Reading a designed interface on a four-helix copper-binding protein, one substitution at a time

The binder covers a mixed surface on its target, a four-helix bundle copper-binding protein from Alkalibacterium: acidic side chains lie beside greasy ones, with a few basic groups among them. No binding was measured; every structure and outcome below was computed by a structure prediction model. The binder is an 89-residue minibinder.

Target sequence: MTAKAEKLMDAVYACVGACNHCYEACLQEEAIDMLRACIRSNKDCADICTNVLAYKGREEFLDYDLVKLCENSCQACAKDCEEHEDMEHCQKCAKACNDCAEACHDYINA

Starting binder sequence: DIREENKKILLSLMRRQREEAREILREYFSEDDEDEAAAFLRGFTFMADIMIPYLEKNGDDDFYFVLIAFLRLQREFDLVVLELEEEEQ

Here is the predicted structure of the unmutated complex.
């Protein structure tokens, strides 16, 4: 596995965890109506990141279009989570998503 | 914008997946085959035939969960093709 593929997979792995945790934590909040965009973004981002992660160890088959979709989904998820400054799970998710989007960008453009 | 870019990417992936499923069906199965793999591929192409035209006309965010579900099914294609290629030997 190349160094750029390793960086991508590490960031994607962390993003899946952060998004799944944030998804479940958002569902426990009383202000759930304010979190609908975040909940959907967390699920979509985690699902797309999981699809990228399935290529760990076989990165030569990883479609750059899938990585671009992952980058875009992480950017959208980060924006949605950043709106909730008072919620630690959202801020941790936003950071993981921004790091993942950067890794996706670097992977495509390396 | 990002929504239009994602829509184009998802359509491109779905169209490629649909064509792959059609090619497998043509190469390995007759229309009347009741094999489990043929049933899976026919179900996939049926859903793609509905969703691709619908997505082409709409840009609503509510589509992403359906399209992401199709991405999850791609890995099943890899296993179906592997088994069919081994049966040819």
């Amino acid at each position: 596995m190349t160094a750029k593929a390793e960086k991508l997979m590490d960031a994607v792995y962390a993003c899946v965890g952060a998004c799944n945790h944030c998804y479940e934590a958002c569902l426990q909040e009383e202000a759930i109506d304010m979190l609908r965009a975040c909940i959907r973004s967390n699920k979509d981002c985690a699902d797309i990141c999981t699809n990228v992660l399935a290529y760990k160890g076989r990165e030569e088959f990883l479609d750059y279009d899938l990585v671009k979709l992952c980058e875009n989904s992480c950017q959208a998820c980060a924006k949605d989570c950043e709106e909730h400054e008072d919620m630690e799970h959202c801020q941790k998710c936003a950071k993981a998503c921004n790091d993942c989007a950067e890794a996706c960008h670097d992977y495509i453009n390396a | 914008d990002i929504r239009e870019e994602n829509k184009k990417i998802l359509l491109s992936l779905m169209r490629r997946q649909r064509e792959e499923a059609r090619e497998i069906l043509r190469e390995y199965f007759s229309e009347d085959d009741e094999d489990e793999a043929a049933a899976f591929l026919r179900g996939f192409t049926f859903m793609a035939d509905i969703m691709i035209p619908y997505l082409e006309k709409n840009g609503d965010d509510d589509f992403y969960f359906v399209l992401i579900a199709f991405l999850r099914l791609q890995r099943e294609f890899d296993l179906v093709v592997l088994e069919l290629e081994e049966e040819e030997q």

On the target's helices, the acidic part of this surface includes Asp44, Asp47 and Asp65, and the greasy part Ile48, Phe61, Leu66 and Leu69. Lys43 and Lys68 add positive charge. Two loop residues, Arg58 and Asp63, complete the picture. The starting binder was not placed on the target with any confidence, so its own contacts cannot be read. It serves as the first reference, meaning the best design so far, and each variant is compared with the reference of its moment.

1. The first variant carried R22V+I24V+Y64L, two substitutions in the binder's helix 1 and one in its helix 3. Predicted affinity was about the same, and the reference stayed as it was. Val22 removes a positive charge, Val24 trims a greasy side chain and Leu64 replaces an aromatic ring. Neither design was placed confidently, so no contacts explain the result.

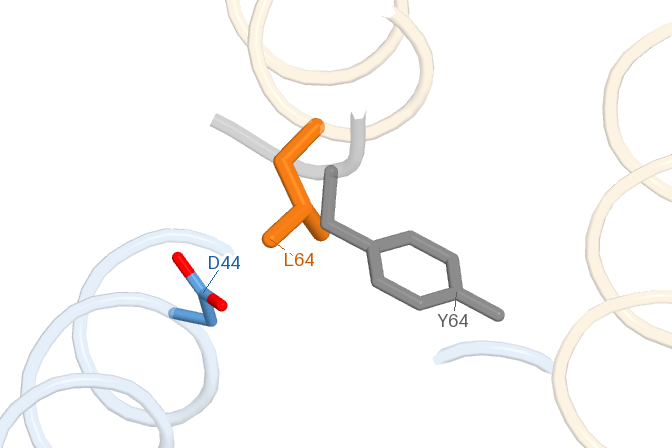
Close-up of Y64L, with the old side chain in gray, the new one in orange and the target's Asp44 in blue. The close-ups each come from a single predicted structure, whose polar contacts are dashed; the description keeps to bonds found in a majority of the models.

2. Y64F, in helix 3, removed only the hydroxyl group of Tyr64 and kept its ring. Predicted affinity was essentially unchanged, and the reference was kept. Again there was no trustworthy placement before or after, so the model offers no view of what either ring does.

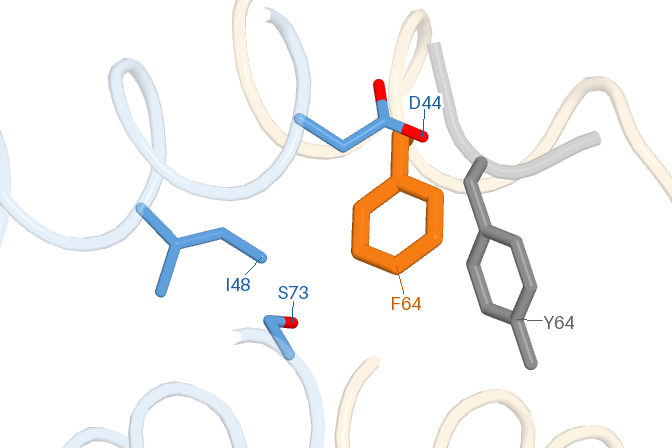
Close-up of Y64F, with the target's Asp44, Ile48 and Ser73.

3. The next variant combined Y64F+R75E+L79R, all in helix 3. Predicted affinity was higher, and all three substitutions were carried into the new reference. Contacts could now be read: the binder's Phe64 packed against the target's Asp44 and Ile48, Glu75 lightly touched Ala54, and Arg79 had no lasting contact. Since Y64F alone had changed nothing, the gain probably needed at least one of the other two, but the trial does not show which.

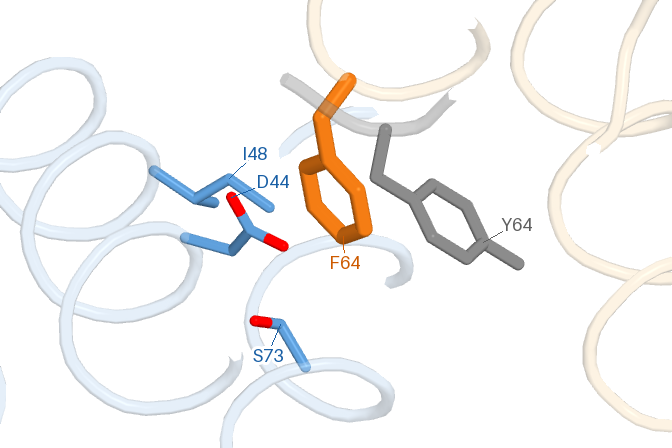
Close-up of Y64F in the triple variant, with the target's Asp44, Ile48 and Ser73.

4. I68M exchanged a branched side chain in helix 3 for a longer, more flexible one. Predicted affinity was higher, and Met68 joined the reference. Both Ile68 and Met68 packed on the target's Asp47, while a salt bridge from the binder's Asp78 to the target's Arg58 disappeared. The listed contacts therefore do not account for the gain.

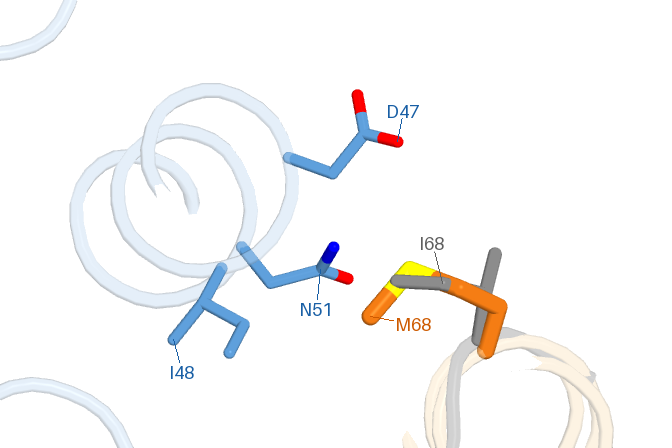
Close-up of I68M, with the target's Asp47, Ile48 and Asn51.

5. R16I put a greasy side chain in place of a positively charged one in helix 1. Predicted affinity was much lower, and the reference kept Arg16. That arginine had formed salt bridges with the target's Asp63 and Asp65, whereas Ile16 came with no reliable placement at all. The likely reason is charge: isoleucine cannot pair with two acidic residues.

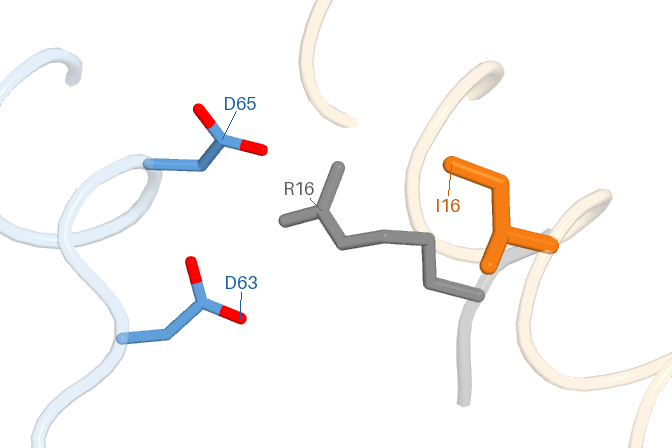
Close-up of R16I, with the target's Asp63 and Asp65.

6. L82I, near the end of helix 3, swapped one greasy side chain for another of the same size. Predicted affinity barely moved, and Leu82 stayed in the reference. Both versions packed on the target's Phe61, which fits the result: the two side chains are alike in size and polarity.

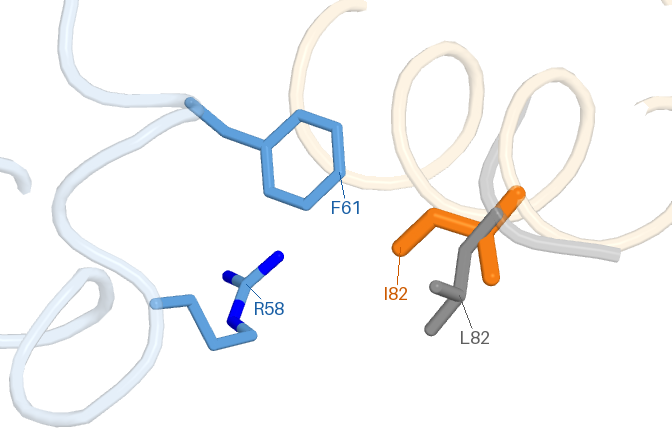
Close-up of L82I, with the target's Arg58 and Phe61.

7. F63L replaced an aromatic ring in helix 3 with a smaller greasy side chain. Predicted affinity was lower, so the reference retained Phe63. The ring had made only a light contact with the target's Leu69, and Leu63 made no lasting one. Lost bulk may be part of the reason, though so slight a contact is thin evidence.

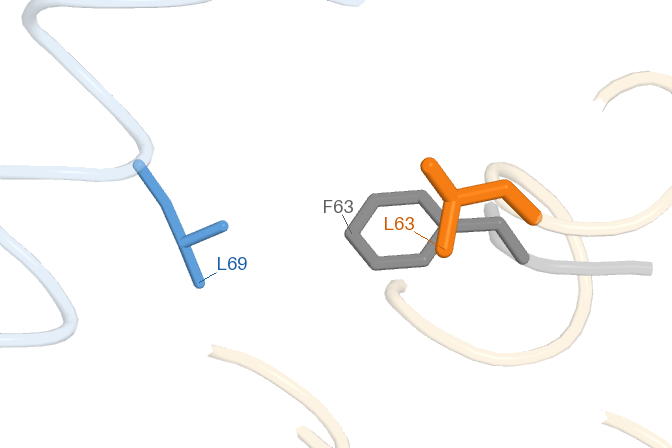
Close-up of F63L, with the target's Leu69.

8. L13M, in helix 1, traded a branched side chain for a longer, unbranched one. Predicted affinity was much higher, and Met13 entered the reference. Leu13 had packed on the target's Asp63 and Asp65; Met13 kept Asp65 and reached Leu66 instead of Asp63. Contact with a greasy neighbor plausibly suits methionine better than contact with a second acidic residue.

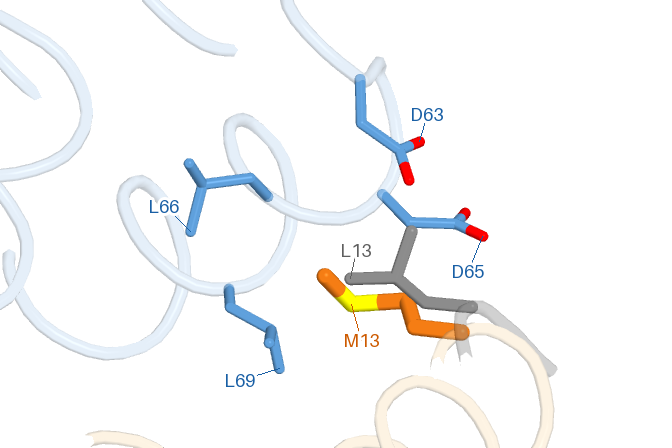
Close-up of L13M, with the target's Asp63, Asp65, Leu66 and Leu69.

9. F46E placed a negative charge where helix 2 had an aromatic ring. Predicted affinity was about equal, and the reference kept Phe46. Neither side chain had a lasting contact with the target, so this position appears to lie outside the working interface.

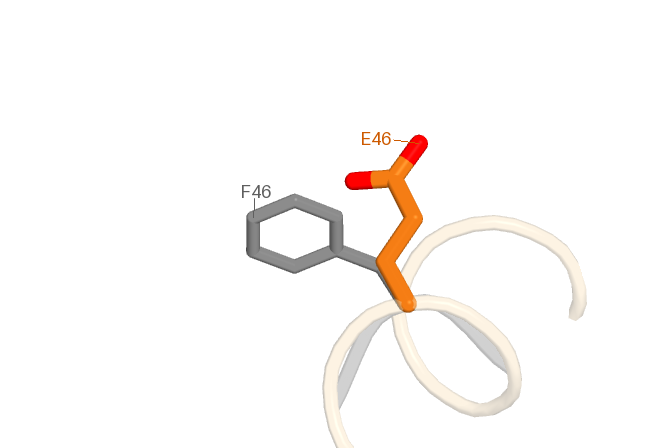
Close-up of F46E, where no target residue is near enough to be drawn.

10. This variant combined M13K in helix 1 with F64R+Q74I in helix 3. Predicted affinity was much lower, and none of the three was kept. The new side chains did find partners: Lys13 formed a salt bridge with the target's Asp63, Arg64 formed one with Asp44, and Ile74 packed on Leu66. But the binder shifted on the target, and older contacts went, including the salt bridges from Glu5 to Lys68 and from Arg16 to Asp63. New charge pairs evidently did not make up for the rest, and the blame cannot be divided.

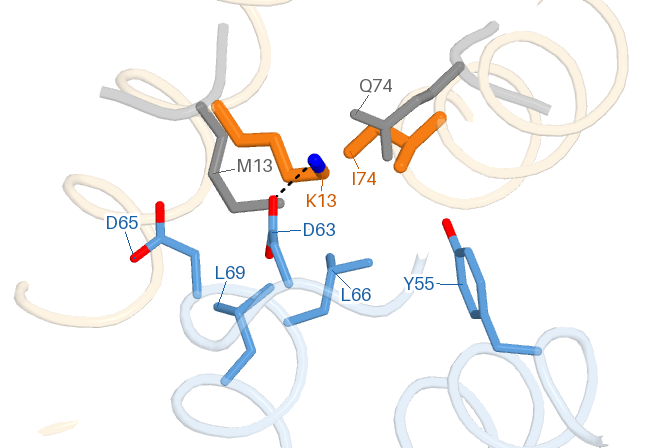
Close-up of M13K and Q74I, with the target's Tyr55, Asp63, Asp65, Leu66 and Leu69.

11. Here I2Q in helix 1, R42K in helix 2 and F64L in helix 3 were tested together. Predicted affinity was lower, and the reference was unchanged. Gln2 still packed on the target's Asn72 and added a hydrogen bond to Gln75; Leu64 still packed on Asp44 and also met Ile48. Position 42 had no lasting contact either way. The salt bridge between the binder's Glu5 and the target's Lys68 was lost, which may have contributed, but no single substitution can be held responsible.

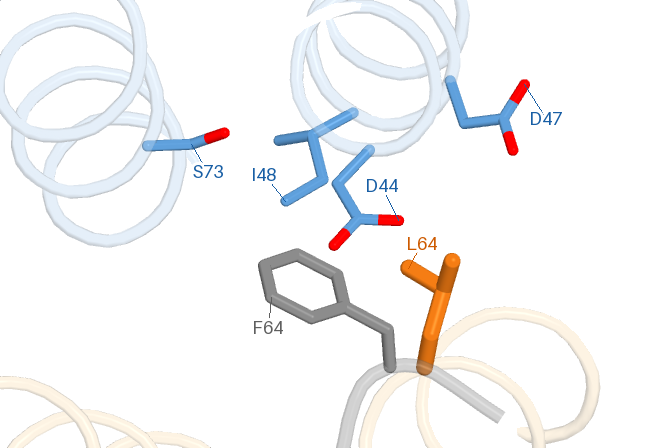
Close-up of F64L, with the target's Asp44, Asp47, Ile48 and Ser73.

12. F63M+M68I changed two greasy positions in helix 3. Predicted affinity was much lower, and both original residues stayed. Met63 lost the light contact that Phe63 had with the target's Leu69, and Ile68 only grazed Asp47 and Asn51, where Met68 had packed on Asp47. The result agrees with the earlier single tests at these positions, though this pair does not separate their shares.

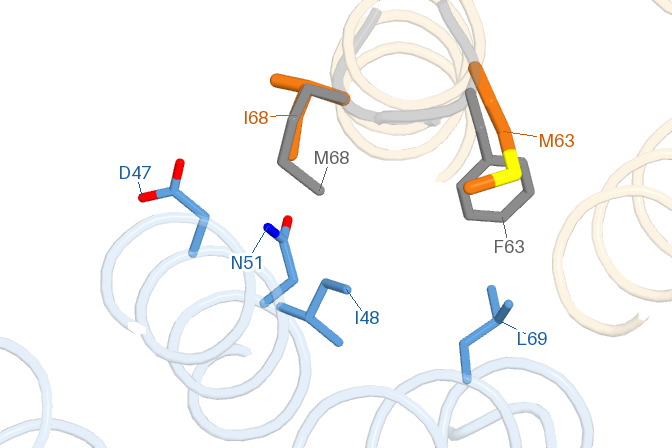
Close-up of M68I and F63M, with the target's Asp47, Ile48, Asn51 and Leu69.

13. E27K in helix 1 was combined with L67A+D78S in helix 3. Predicted affinity was much lower, and nothing was carried forward. Leu67 had packed on the target's Ile48 and Leu69, but Ala67 had no lasting contact. Asp78 had only brushed Tyr55, and Ser78 did not do even that; position 27 was contact-free throughout. The binder also shifted. Alanine's small size is a reasonable suspect, but not an isolated one.

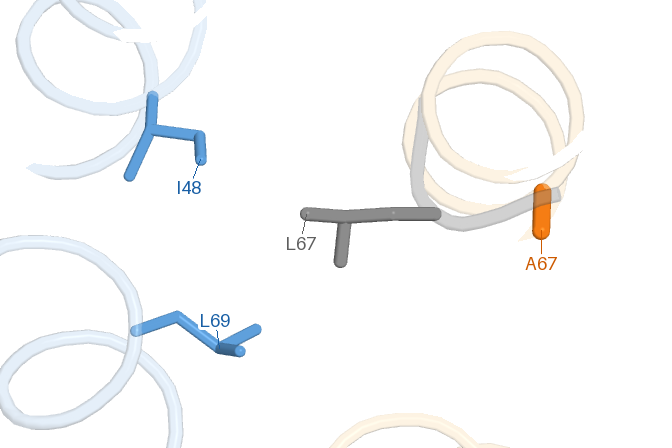
Close-up of L67A, with the target's Ile48 and Leu69.

14. E5D+I9E in helix 1 came with F64W in helix 3. Predicted affinity was much lower, and the reference stood. Before the change, Glu5 had a salt bridge with the target's Lys68, Ile9 packed on Asp65, Lys68 and Leu69, and Phe64 packed on Asp44. Afterward, none of the three was confidently placed. A negative charge at position 9, close to Asp65, may well be unfavorable, but the trial does not test it alone.

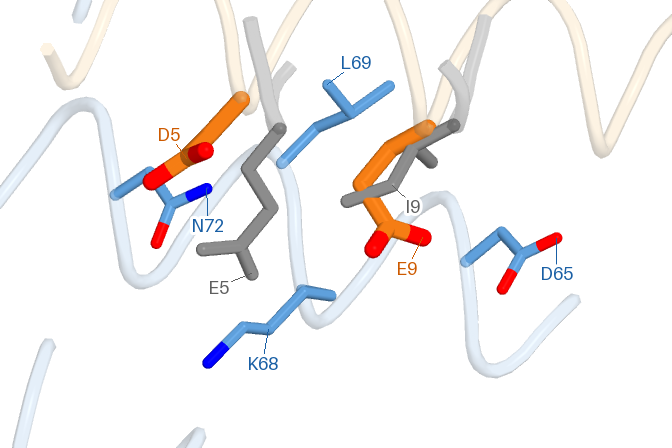
Close-up of I9E and E5D, with the target's Asp65, Lys68, Leu69 and Asn72.

15. D78S+L82Q put two uncharged polar side chains near the end of helix 3. Predicted affinity was higher, and both substitutions joined the reference. Ser78 hydrogen-bonded to the target's Arg58 through both its backbone and its side chain, and Gln82 also hydrogen-bonded to Arg58. Both packed on Phe61. Elsewhere, Met13 gained Leu69, while Glu5 lost its salt bridge with Lys68. Polar groups that can hydrogen-bond to arginine probably helped, but the pair's shares remain unknown.

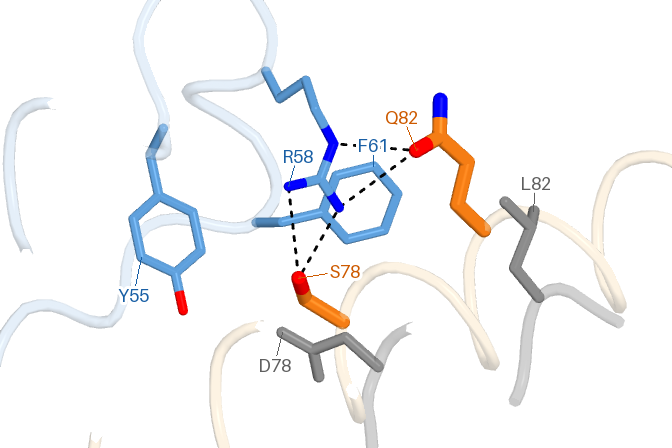
Close-up of D78S and L82Q, with the target's Tyr55, Arg58 and Phe61.

16. S12K in helix 1 was paired with R42K in helix 2. Predicted affinity was much the same, and the reference was not replaced. Ser12 had barely met the target's Asp65, while Lys12 packed on it and formed a salt bridge. Position 42 still had no lasting contact. Perhaps the added charge was of little use because Arg16 already serves this acidic patch.

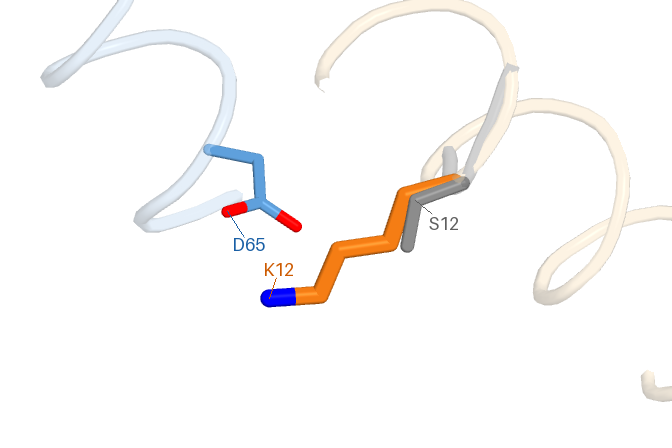
Close-up of S12K, with the target's Asp65.

17. The last variant joined R22V in helix 1 with L67M+V80I in helix 3. Predicted affinity was level with the reference, which remained in place. Met67 kept the contact with the target's Ile48 and added Leu69, while positions 22 and 80 had no lasting contact before or after. Other contacts were exchanged: Val81 and Glu85 gained Phe61, but Ser78 lost it and Leu71 lost Asn51. These gains and losses may roughly cancel.

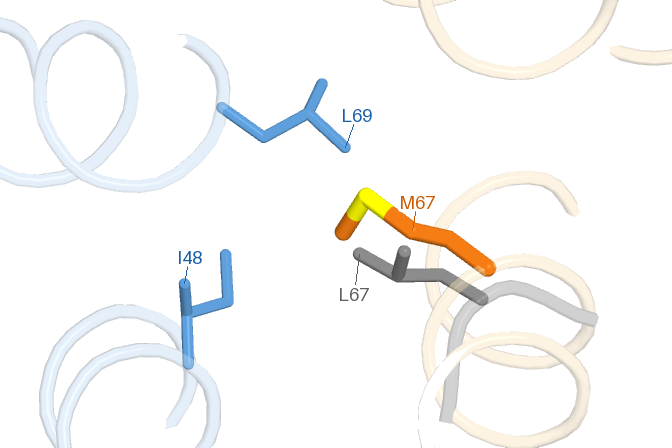
Close-up of L67M, with the target's Ile48 and Leu69.

The best design overall is therefore the D78S+L82Q variant, which also carries Y64F, R75E, L79R, I68M and L13M. Its predicted affinity is much higher than the starting design's, and its modelled interface is confident.

Final binder sequence: DIREENKKILLSMMRRQREEAREILREYFSEDDEDEAAAFLRGFTFMADIMIPYLEKNGDDDFFFVLMAFLRLQEEFSRVVQELEEEEQ

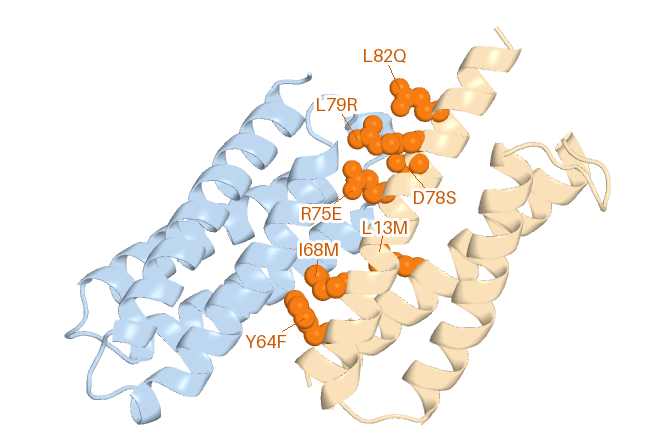
The whole final complex, with the target in pale blue, the binder in pale orange and the side chains that differ from the start as orange spheres.

What this target wants from a binder, as far as the predictions show, is a greasy core with well-placed polar and charged partners around it. In helix 1, they favor arginine at position 16, facing the target's Asp63 and Asp65, and methionine rather than leucine at 13, beside Asp65 and Leu66. In helix 3, they favor methionine over isoleucine at 68 and phenylalanine over leucine at 63. All four preferences rest on single substitutions.

Other lessons are less certain. Phe64 and Leu67 pack on the target's Ile48, and Ile9 packs on Leu69, so greasy side chains look suitable there. Yet their replacements were tested only in combinations, and methionine at 67 appeared in one that made no difference. Near Arg58 and Phe61, serine at 78 with glutamine at 82 is favored as a pair.

The predictions advise against removing the positive charge at 16. They also give reason for caution about placing charge at 9, 13 or 64, or shrinking 67 to alanine, though each of those changes had company. Nor is a new salt bridge a gain in itself: Lys12 made one without a predicted benefit. Positions without lasting contact, such as 22 and 46, seem tolerant and offer little to improve.